Nanobody substitutions at the surface of an ArsR family regulator

The target is an ArsR family transcriptional regulator from Thermoprotei.

Target sequence: MRATWRSLPLHVVILELVEMKGGSLTDRELYESVRAVYDISYTEMLKALMKLELQGKLKVSTAKEGTLIVELLQNK

Starting nanobody (VHH) sequence: EVQLLESGGGLVQPGGSLRLSCAASGRTSGIMAMAWFRQAPGKERELVSEIESDGSTGYADSVKGRFTISRDNSKNTLYLQMNSLKPEDTAVYYCNAITNLGGKLYDYWGQGTLVTVSS

This is the structural model for those sequences.
Amino acid sequence: MRATWRSLPLHVVILELVEMKGGSLTDRELYESVRAVYDISYTEMLKALMKLELQGKLKVSTAKEGTLIVELLQNK
Amino acid sequence: EVQLLESGGGLVQPGGSLRLSCAASGRTSGIMAMAWFRQAPGKERELVSEIESDGSTGYADSVKGRFTISRDNSKNTLYLQMNSLKPEDTAVYYCNAITNLGGKLYDYWGQGTLVTVSS
């Protein structure tokens, strides 16, 4: 984690974190990473994911019982 | 497809208590998280408390130790117990749910319930 991440908008940090994890990770893994940088709620992270998906920046899908997969989309 | 209806707001003196309820109906099986937000006059809507599908809870620093969120899954009802109320807690309180249906996330809001804390 770079020390300057707290100054960046949440949506930028989310995209960087997903990219750092190889372009895909679970919602719980993402939340753990985001919470290390920002004092935000799971609900707020999910809302940010919704915005990013609507913008075509990432895709959210269901992996298994209550677990989401967050995937970075390449051509944004 | 999810309807949220808040109740329990009202006028209360500083130091008093209120319990808010939010009845969820419709397609509730995919709820990932439920939360209470509030919006005071002239301010942005802010998160007060949340409860996740695994039962984990979170609170804004301003309400920790005073407010308790809970959920009764058998009744699809979210609660907020508000103790030691202060004038700065005056706001419209909104119930919020985020659902996952078919790999898509959906955001639902209730109409809000007014809480006024004043002497």

The site on the target combines a helical face, including Arg28, Tyr42, Thr43, Leu46, Lys47 and Met50, with strands carrying Val60, Ser61, Thr62 and Leu68. Target Ser41 and Gly66 lie in loops.

All structures and outcomes here are computed predictions, and none comes from an experiment. Each round makes substitutions in the parent, the best nanobody so far, and is compared with it. Numbering is sequential along each chain and follows no antibody scheme.

Round 1. In the binder's CDR3, Asn96 hydrogen-bonds to target Lys47, while Ile98 rests against target Thr43, Leu46 and Lys47. What does N96E/I98V do?

Prediction: The variant is inferior by the score, and the starting design remains the parent. The model cannot place the variant reliably, so contacts offer no explanation and neither substitution can be singled out.

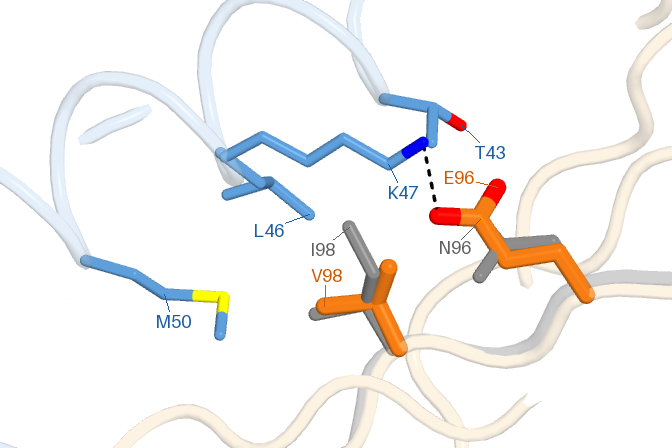
N96E/I98V beside target Thr43, Leu46, Lys47 and Met50, with old side chains in gray, new ones in orange and target residues in blue. Only one of the repeated predictions is pictured each time, with dashes for its possible hydrogen bonds; the description keeps to bonds found in a majority of the models.

Round 2. Binder Glu50 in CDR2 touches target Ser41 and Tyr42, and hydrogen-bonds to the backbone of Tyr42 and Thr43 and the Thr43 side chain. Binder Leu105 in CDR3 meets target Met50 and Val60. How does E50R/L105V fare?

Prediction: It is less likely to bind, by the model, and is dropped. No dependable arrangement emerges. Charge reversal may disrupt the hydrogen bonds, and valine may fall short of the hydrophobic patch.

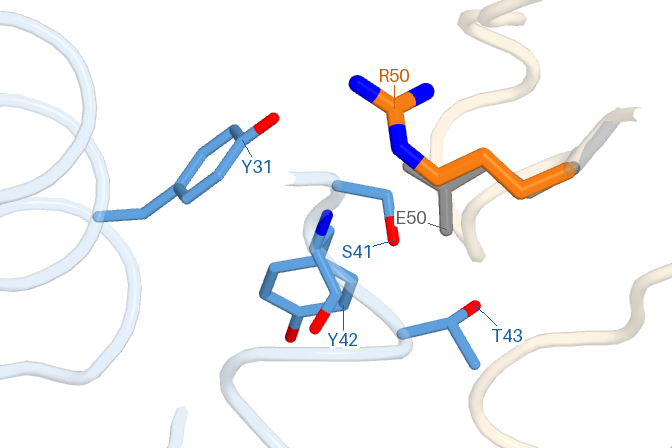
E50R, overlaid on the parent's pose, near target Ser41, Tyr42 and Thr43.

Round 3. Binder Ala35 in CDR1 only grazes target Thr43, and binder Leu105 lies against target Met50 and Val60. What follows from A35Y/L105Y?

Prediction: The pair is inferior by the score, so the parent stays. The variant's placement is uncertain. One or both aromatic rings may be too bulky for the available space.

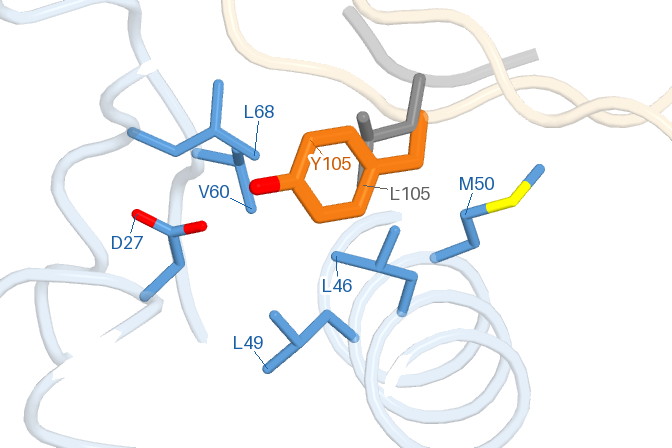
L105Y, overlaid on the parent's pose, among target Leu46, Leu49, Met50, Val60 and Leu68.

Round 4. Binder Asn100 in CDR3 hydrogen-bonds to target Thr62 and contacts target Leu68. What happens with N100A?

Prediction: The score is about level, and the parent is retained. Alanine only brushes those two residues, which suggests that the asparagine's hydrogen bond contributes little.

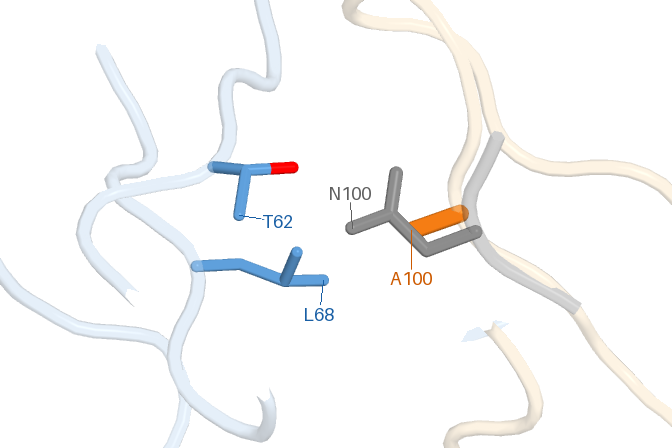
N100A beside target Thr62 and Leu68.

Round 5. Binder Glu52 in CDR2 forms a salt bridge with target Arg28 and leans on target Tyr42. What is the effect of E52Q?

Prediction: The modelled interface improves greatly, and this variant becomes the parent. Glutamine keeps the Tyr42 contact and hydrogen-bonds to Arg28. A neutral amide may cost less to withdraw from water than a carboxylate, or may ease repulsion from binder Glu50 and Asp54.

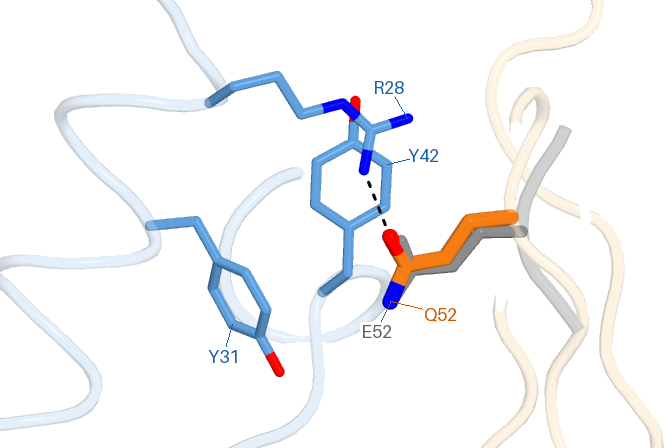
E52Q with target Arg28, Tyr31 and Tyr42.

Round 6. Binder Ser56 in CDR2 has no steady partner, while binder Asn100 meets target Thr62 and Leu68. How does S56R/N100Y compare?

Prediction: It is superior by the score, and both substitutions carry forward. Tyr100 spreads across target Val60, Ser61, Thr62 and Leu68 and hydrogen-bonds to the Val60 backbone. Arg56 sits near the like charge of target Arg28. Broader strand coverage is the more plausible benefit, though the two effects are not separated.

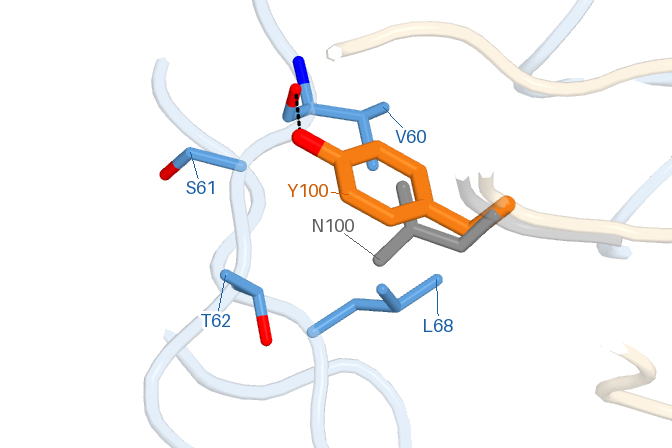
N100Y with target Val60, Ser61, Thr62 and Leu68.

Round 7. Binder Glu50 makes its hydrogen bonds to target Tyr42 and Thr43. What does E50S do?

Prediction: The variant is far less likely to bind, by the model, and is discarded. No trustworthy complex is found. Serine is probably too short to reach those groups, and it lacks the carboxylate that accepts several hydrogen bonds at once.

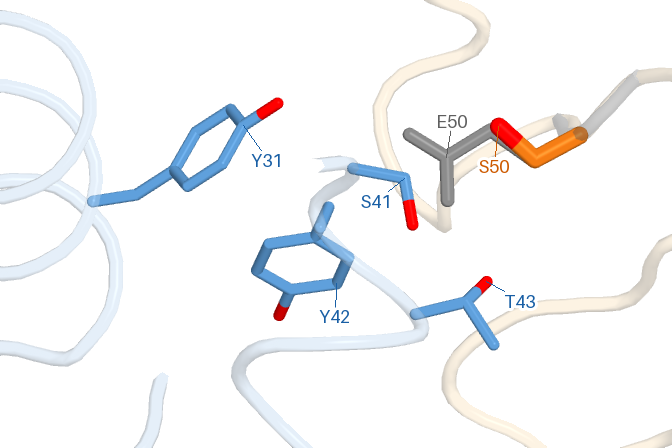
E50S, overlaid on the parent's pose, near target Ser41, Tyr42 and Thr43.

Round 8. Binder Gln52 hydrogen-bonds to target Arg28 and touches it and Tyr42; binder Tyr100 covers the target's strands. What comes of Q52E/Y100F?

Prediction: The modelled interface deteriorates, and the parent stands. Glu52 regains its salt bridge, while Phe100 keeps the packing without the backbone hydrogen bond. Binder Met32 loses target Gly66, and binder Leu105 loses target Val60. Round 5 makes the returning glutamate the likelier cause.

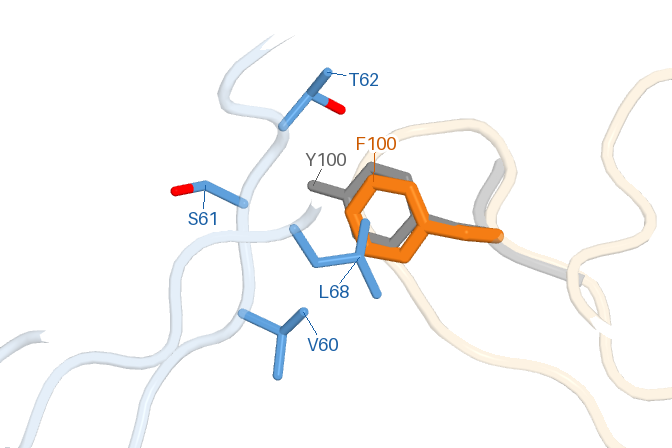
Y100F beside target Val60, Ser61, Thr62 and Leu68.

Round 9. Binder Ala33 in CDR1 touches target Tyr42, whereas binder Thr99 in CDR3 makes no lasting contact. What does A33V/T99A bring?

Prediction: This design is more likely to bind, by the model, and becomes the parent. Val33 reaches target Thr43 as well as Tyr42, and Ala99 remains without a partner. Valine may fill a small gap, although an indirect effect of Ala99 on the loop is also possible.

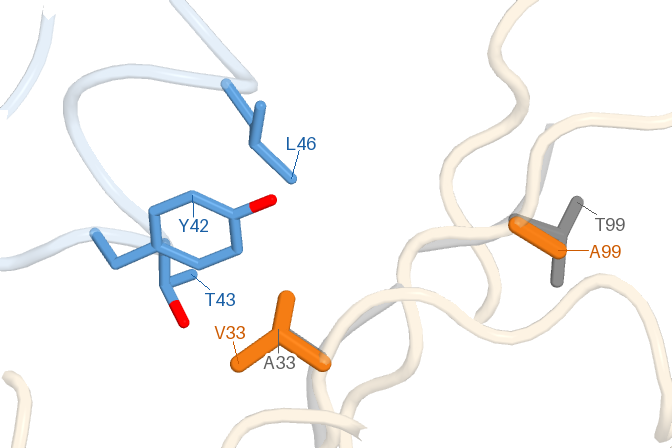
A33V/T99A with target Tyr42, Thr43 and Leu46.

Round 10. Binder Asp54 in CDR2 forms a salt bridge with target Arg28. How does D54N fare?

Prediction: The score hardly moves, and Asp54 stays. Asparagine has no steady target contact, so this salt bridge seems dispensable, perhaps because water competes for both charges.

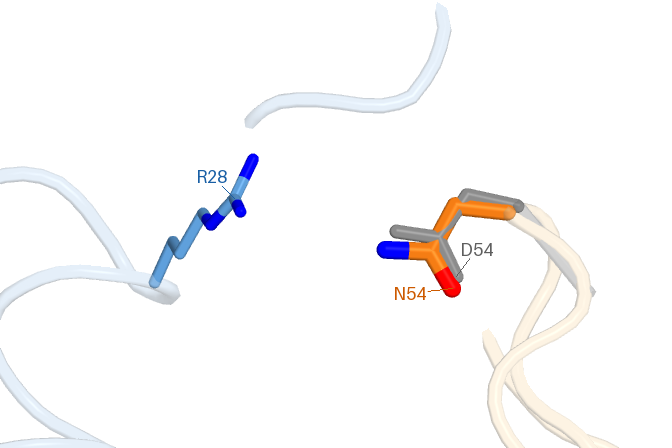
D54N and target Arg28.

Round 11. Binder Ser53 in CDR2 skims target Arg28. Binder Asp107 in CDR3 pairs with the charge of target Lys47 and touches target Met50. What about S53A/D107E?

Prediction: Binding is about as likely, by the model, and the parent is kept. Ala53 has no steady contact, while Glu107 preserves the salt bridge and lies against Lys47 and Met50. Binder Phe37 and Asn96 lose their contacts with Lys47, which may offset any gain.

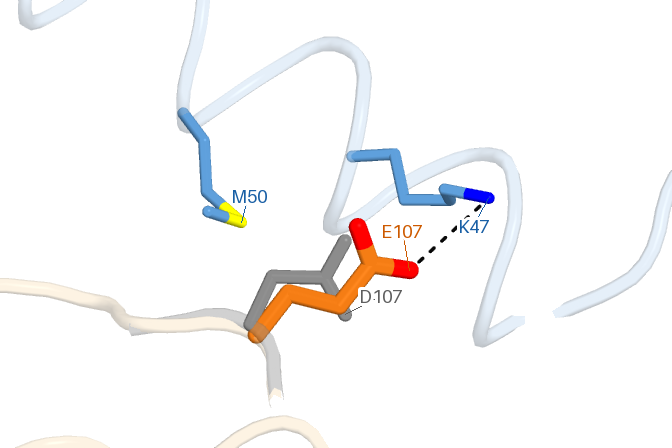
D107E beside target Lys47 and Met50.

Round 12. Binder Tyr100 covers target Val60, Ser61, Thr62 and Leu68, with a hydrogen bond to the Val60 backbone. What does Y100F do alone?

Prediction: The two designs are comparable by the score, and tyrosine stays. Phenylalanine keeps the packing but loses the bond, so the ring appears to matter more than the hydroxyl. This also supports Q52E as the source of the loss in round 8.

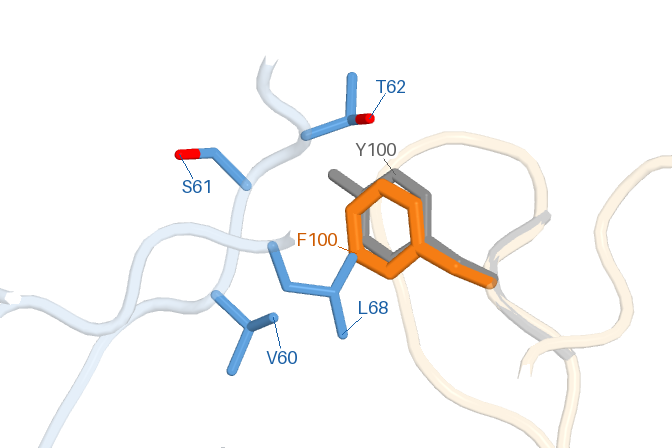
Y100F against target Val60, Ser61, Thr62 and Leu68.

Round 13. Binder Glu50 hydrogen-bonds to target Tyr42 and Thr43, and binder Ile98 sits against target Thr43, Leu46 and Lys47. What results from E50Q/I98E?

Prediction: The variant is far inferior by the score and is set aside. The model settles on no reliable complex. An amide may be a poor replacement for the carboxylate at 50, and a charge at 98 may be costly beside Leu46; either could be responsible.

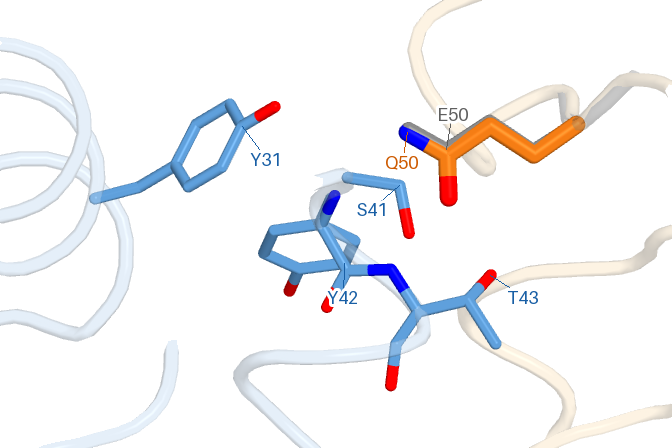
E50Q, overlaid on the parent's pose, near target Ser41, Tyr42 and Thr43.

Round 14. Binder Asp54 pairs with target Arg28, and binder Leu105 spans target Met50 and Val60. How does D54E/L105V compare?

Prediction: The modelled interface deteriorates sharply, leaving the parent in place. Glu54 keeps the salt bridge, but Val105 touches only Met50. Since position 54 tolerates asparagine, the shorter hydrophobic reach at 105 is the likelier cause, though it is not tested alone.

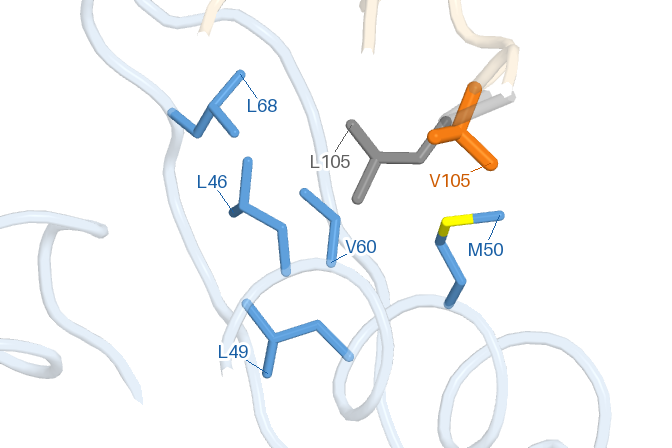
L105V among target Leu46, Leu49, Met50, Val60 and Leu68.

Round 15. Binder Met32 in CDR1 rests on target Gly66 and Leu68. What is the effect of M32Y?

Prediction: The score is essentially unchanged, and methionine remains. Tyrosine keeps both contacts and adds a hydrogen bond to the Gly66 backbone. That bond may merely replace one made with water.

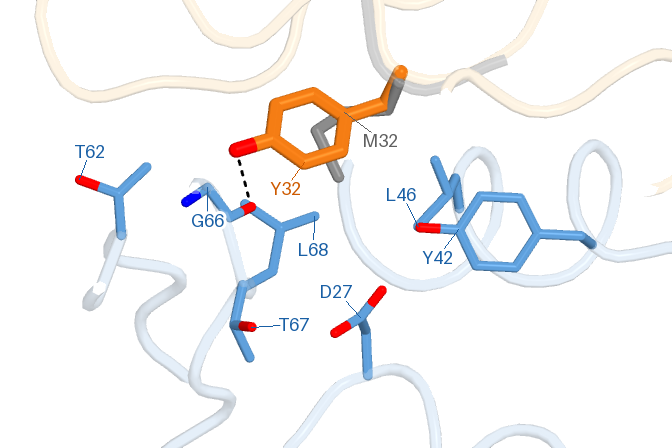
M32Y with nearby target residues, including Gly66, Thr67 and Leu68.

Round 16. Binder Glu50 engages target Ser41, Tyr42 and Thr43, while binder Asp107 meets target Lys47 and Met50. What follows from E50D/D107N?

Prediction: Binding is much less likely, by the model, and neither substitution is kept. Asp50 holds Thr43 but loses Ser41 and Tyr42. Asn107 touches Met50 without the salt bridge. Binder Ile98 trades target Thr43 for Met50, and binder Phe37 loses target Lys47. Shorter reach at 50 and lost charge at 107 may both contribute.

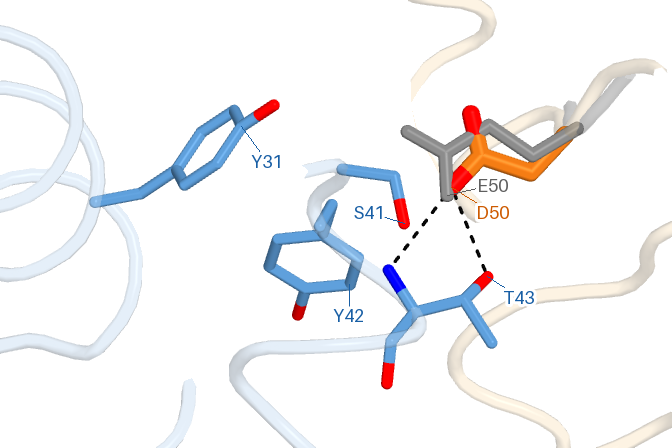
E50D beside target Tyr31, Ser41, Tyr42 and Thr43.

Round 17. Binder Gln52 hydrogen-bonds to target Arg28 and touches target Tyr42; binder Asn96 hydrogen-bonds to target Lys47. What does Q52Y/N96E do?

Prediction: The result is far inferior by the score, so the parent continues. Tyr52 keeps only Tyr42, and Glu96 forms a salt bridge with Lys47. Binder Phe37 loses that lysine, while binder Leu105 gains target Leu68. Losing the Arg28 bond or partly burying a new charge may outweigh the gains.

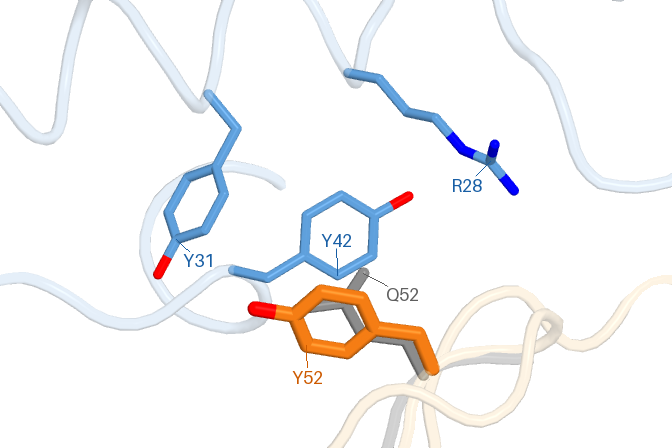
Q52Y with target Arg28, Tyr31 and Tyr42.

Round 18. Binder Glu50 lies against target Ser41 and hydrogen-bonds to target Tyr42 and Thr43. What happens with E50Y?

Prediction: The modelled interface deteriorates severely, and the substitution is rejected. The nanobody adopts a different pose, with Tyr50 against target Leu8, Pro9 and Val12. The ring probably cannot reproduce glutamate's hydrogen bonds at the original site.

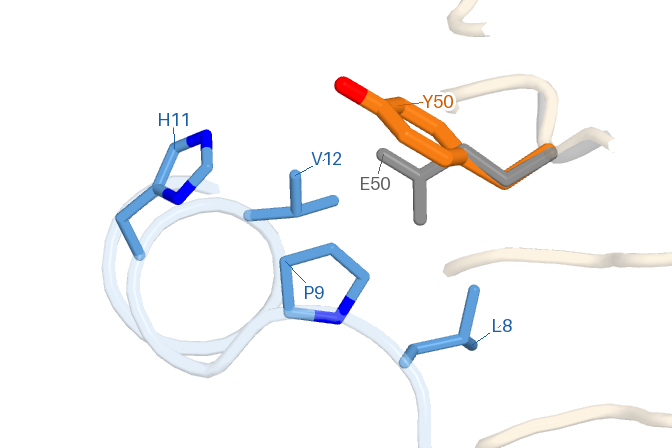
E50Y, with the parent overlaid on the variant's pose, near target Leu8, Pro9, His11 and Val12.

The best design overall comes from round 9 and carries A33V/E52Q/S56R/T99A/N100Y. It is far superior to the start by the score, and its interface is predicted with confidence.

Final sequence: EVQLLESGGGLVQPGGSLRLSCAASGRTSGIMVMAWFRQAPGKERELVSEIQSDGRTGYADSVKGRFTISRDNSKNTLYLQMNSLKPEDTAVYYCNAIAYLGGKLYDYWGQGTLVTVSS

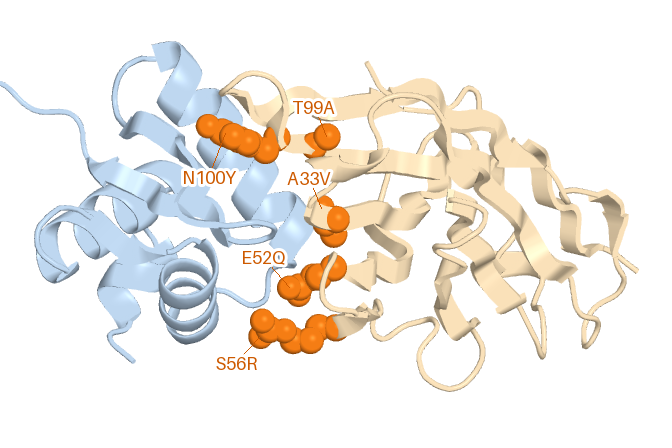
The whole final complex, with the target in pale blue, the binder in pale orange and side chains that differ from the start as orange spheres.

The predictions favor a binder anchored by glutamate at 50, whose length and charge appear suited to the target backbone at Tyr42 and Thr43. Every variant replacing it fares worse. At binder position 52 they clearly prefer neutral glutamine to glutamate, even though glutamate forms a salt bridge with target Arg28.

Around this polar center, the favored design has hydrophobic packing: binder Val33, framework Phe37 and Ile98 on the helical face, Leu105 reaching both target Met50 and Val60, and an aromatic ring at 100 across the strands. Binder Asn96 and an acidic residue at 107 partner target Lys47. Most of this evidence comes from paired substitutions, and Phe37 is never varied, so individual contributions are less certain.

The model tolerates methionine or tyrosine at binder position 32, aspartate or asparagine at 54, and tyrosine or phenylalanine at 100. It disfavors the variants that shorten or enlarge Leu105, shrink or charge Ile98, put tyrosine at 35 or 52, put glutamate at 96, or neutralize Asp107, each seen alongside a second substitution. An extra salt bridge or hydrogen bond does not by itself predict better binding to this target.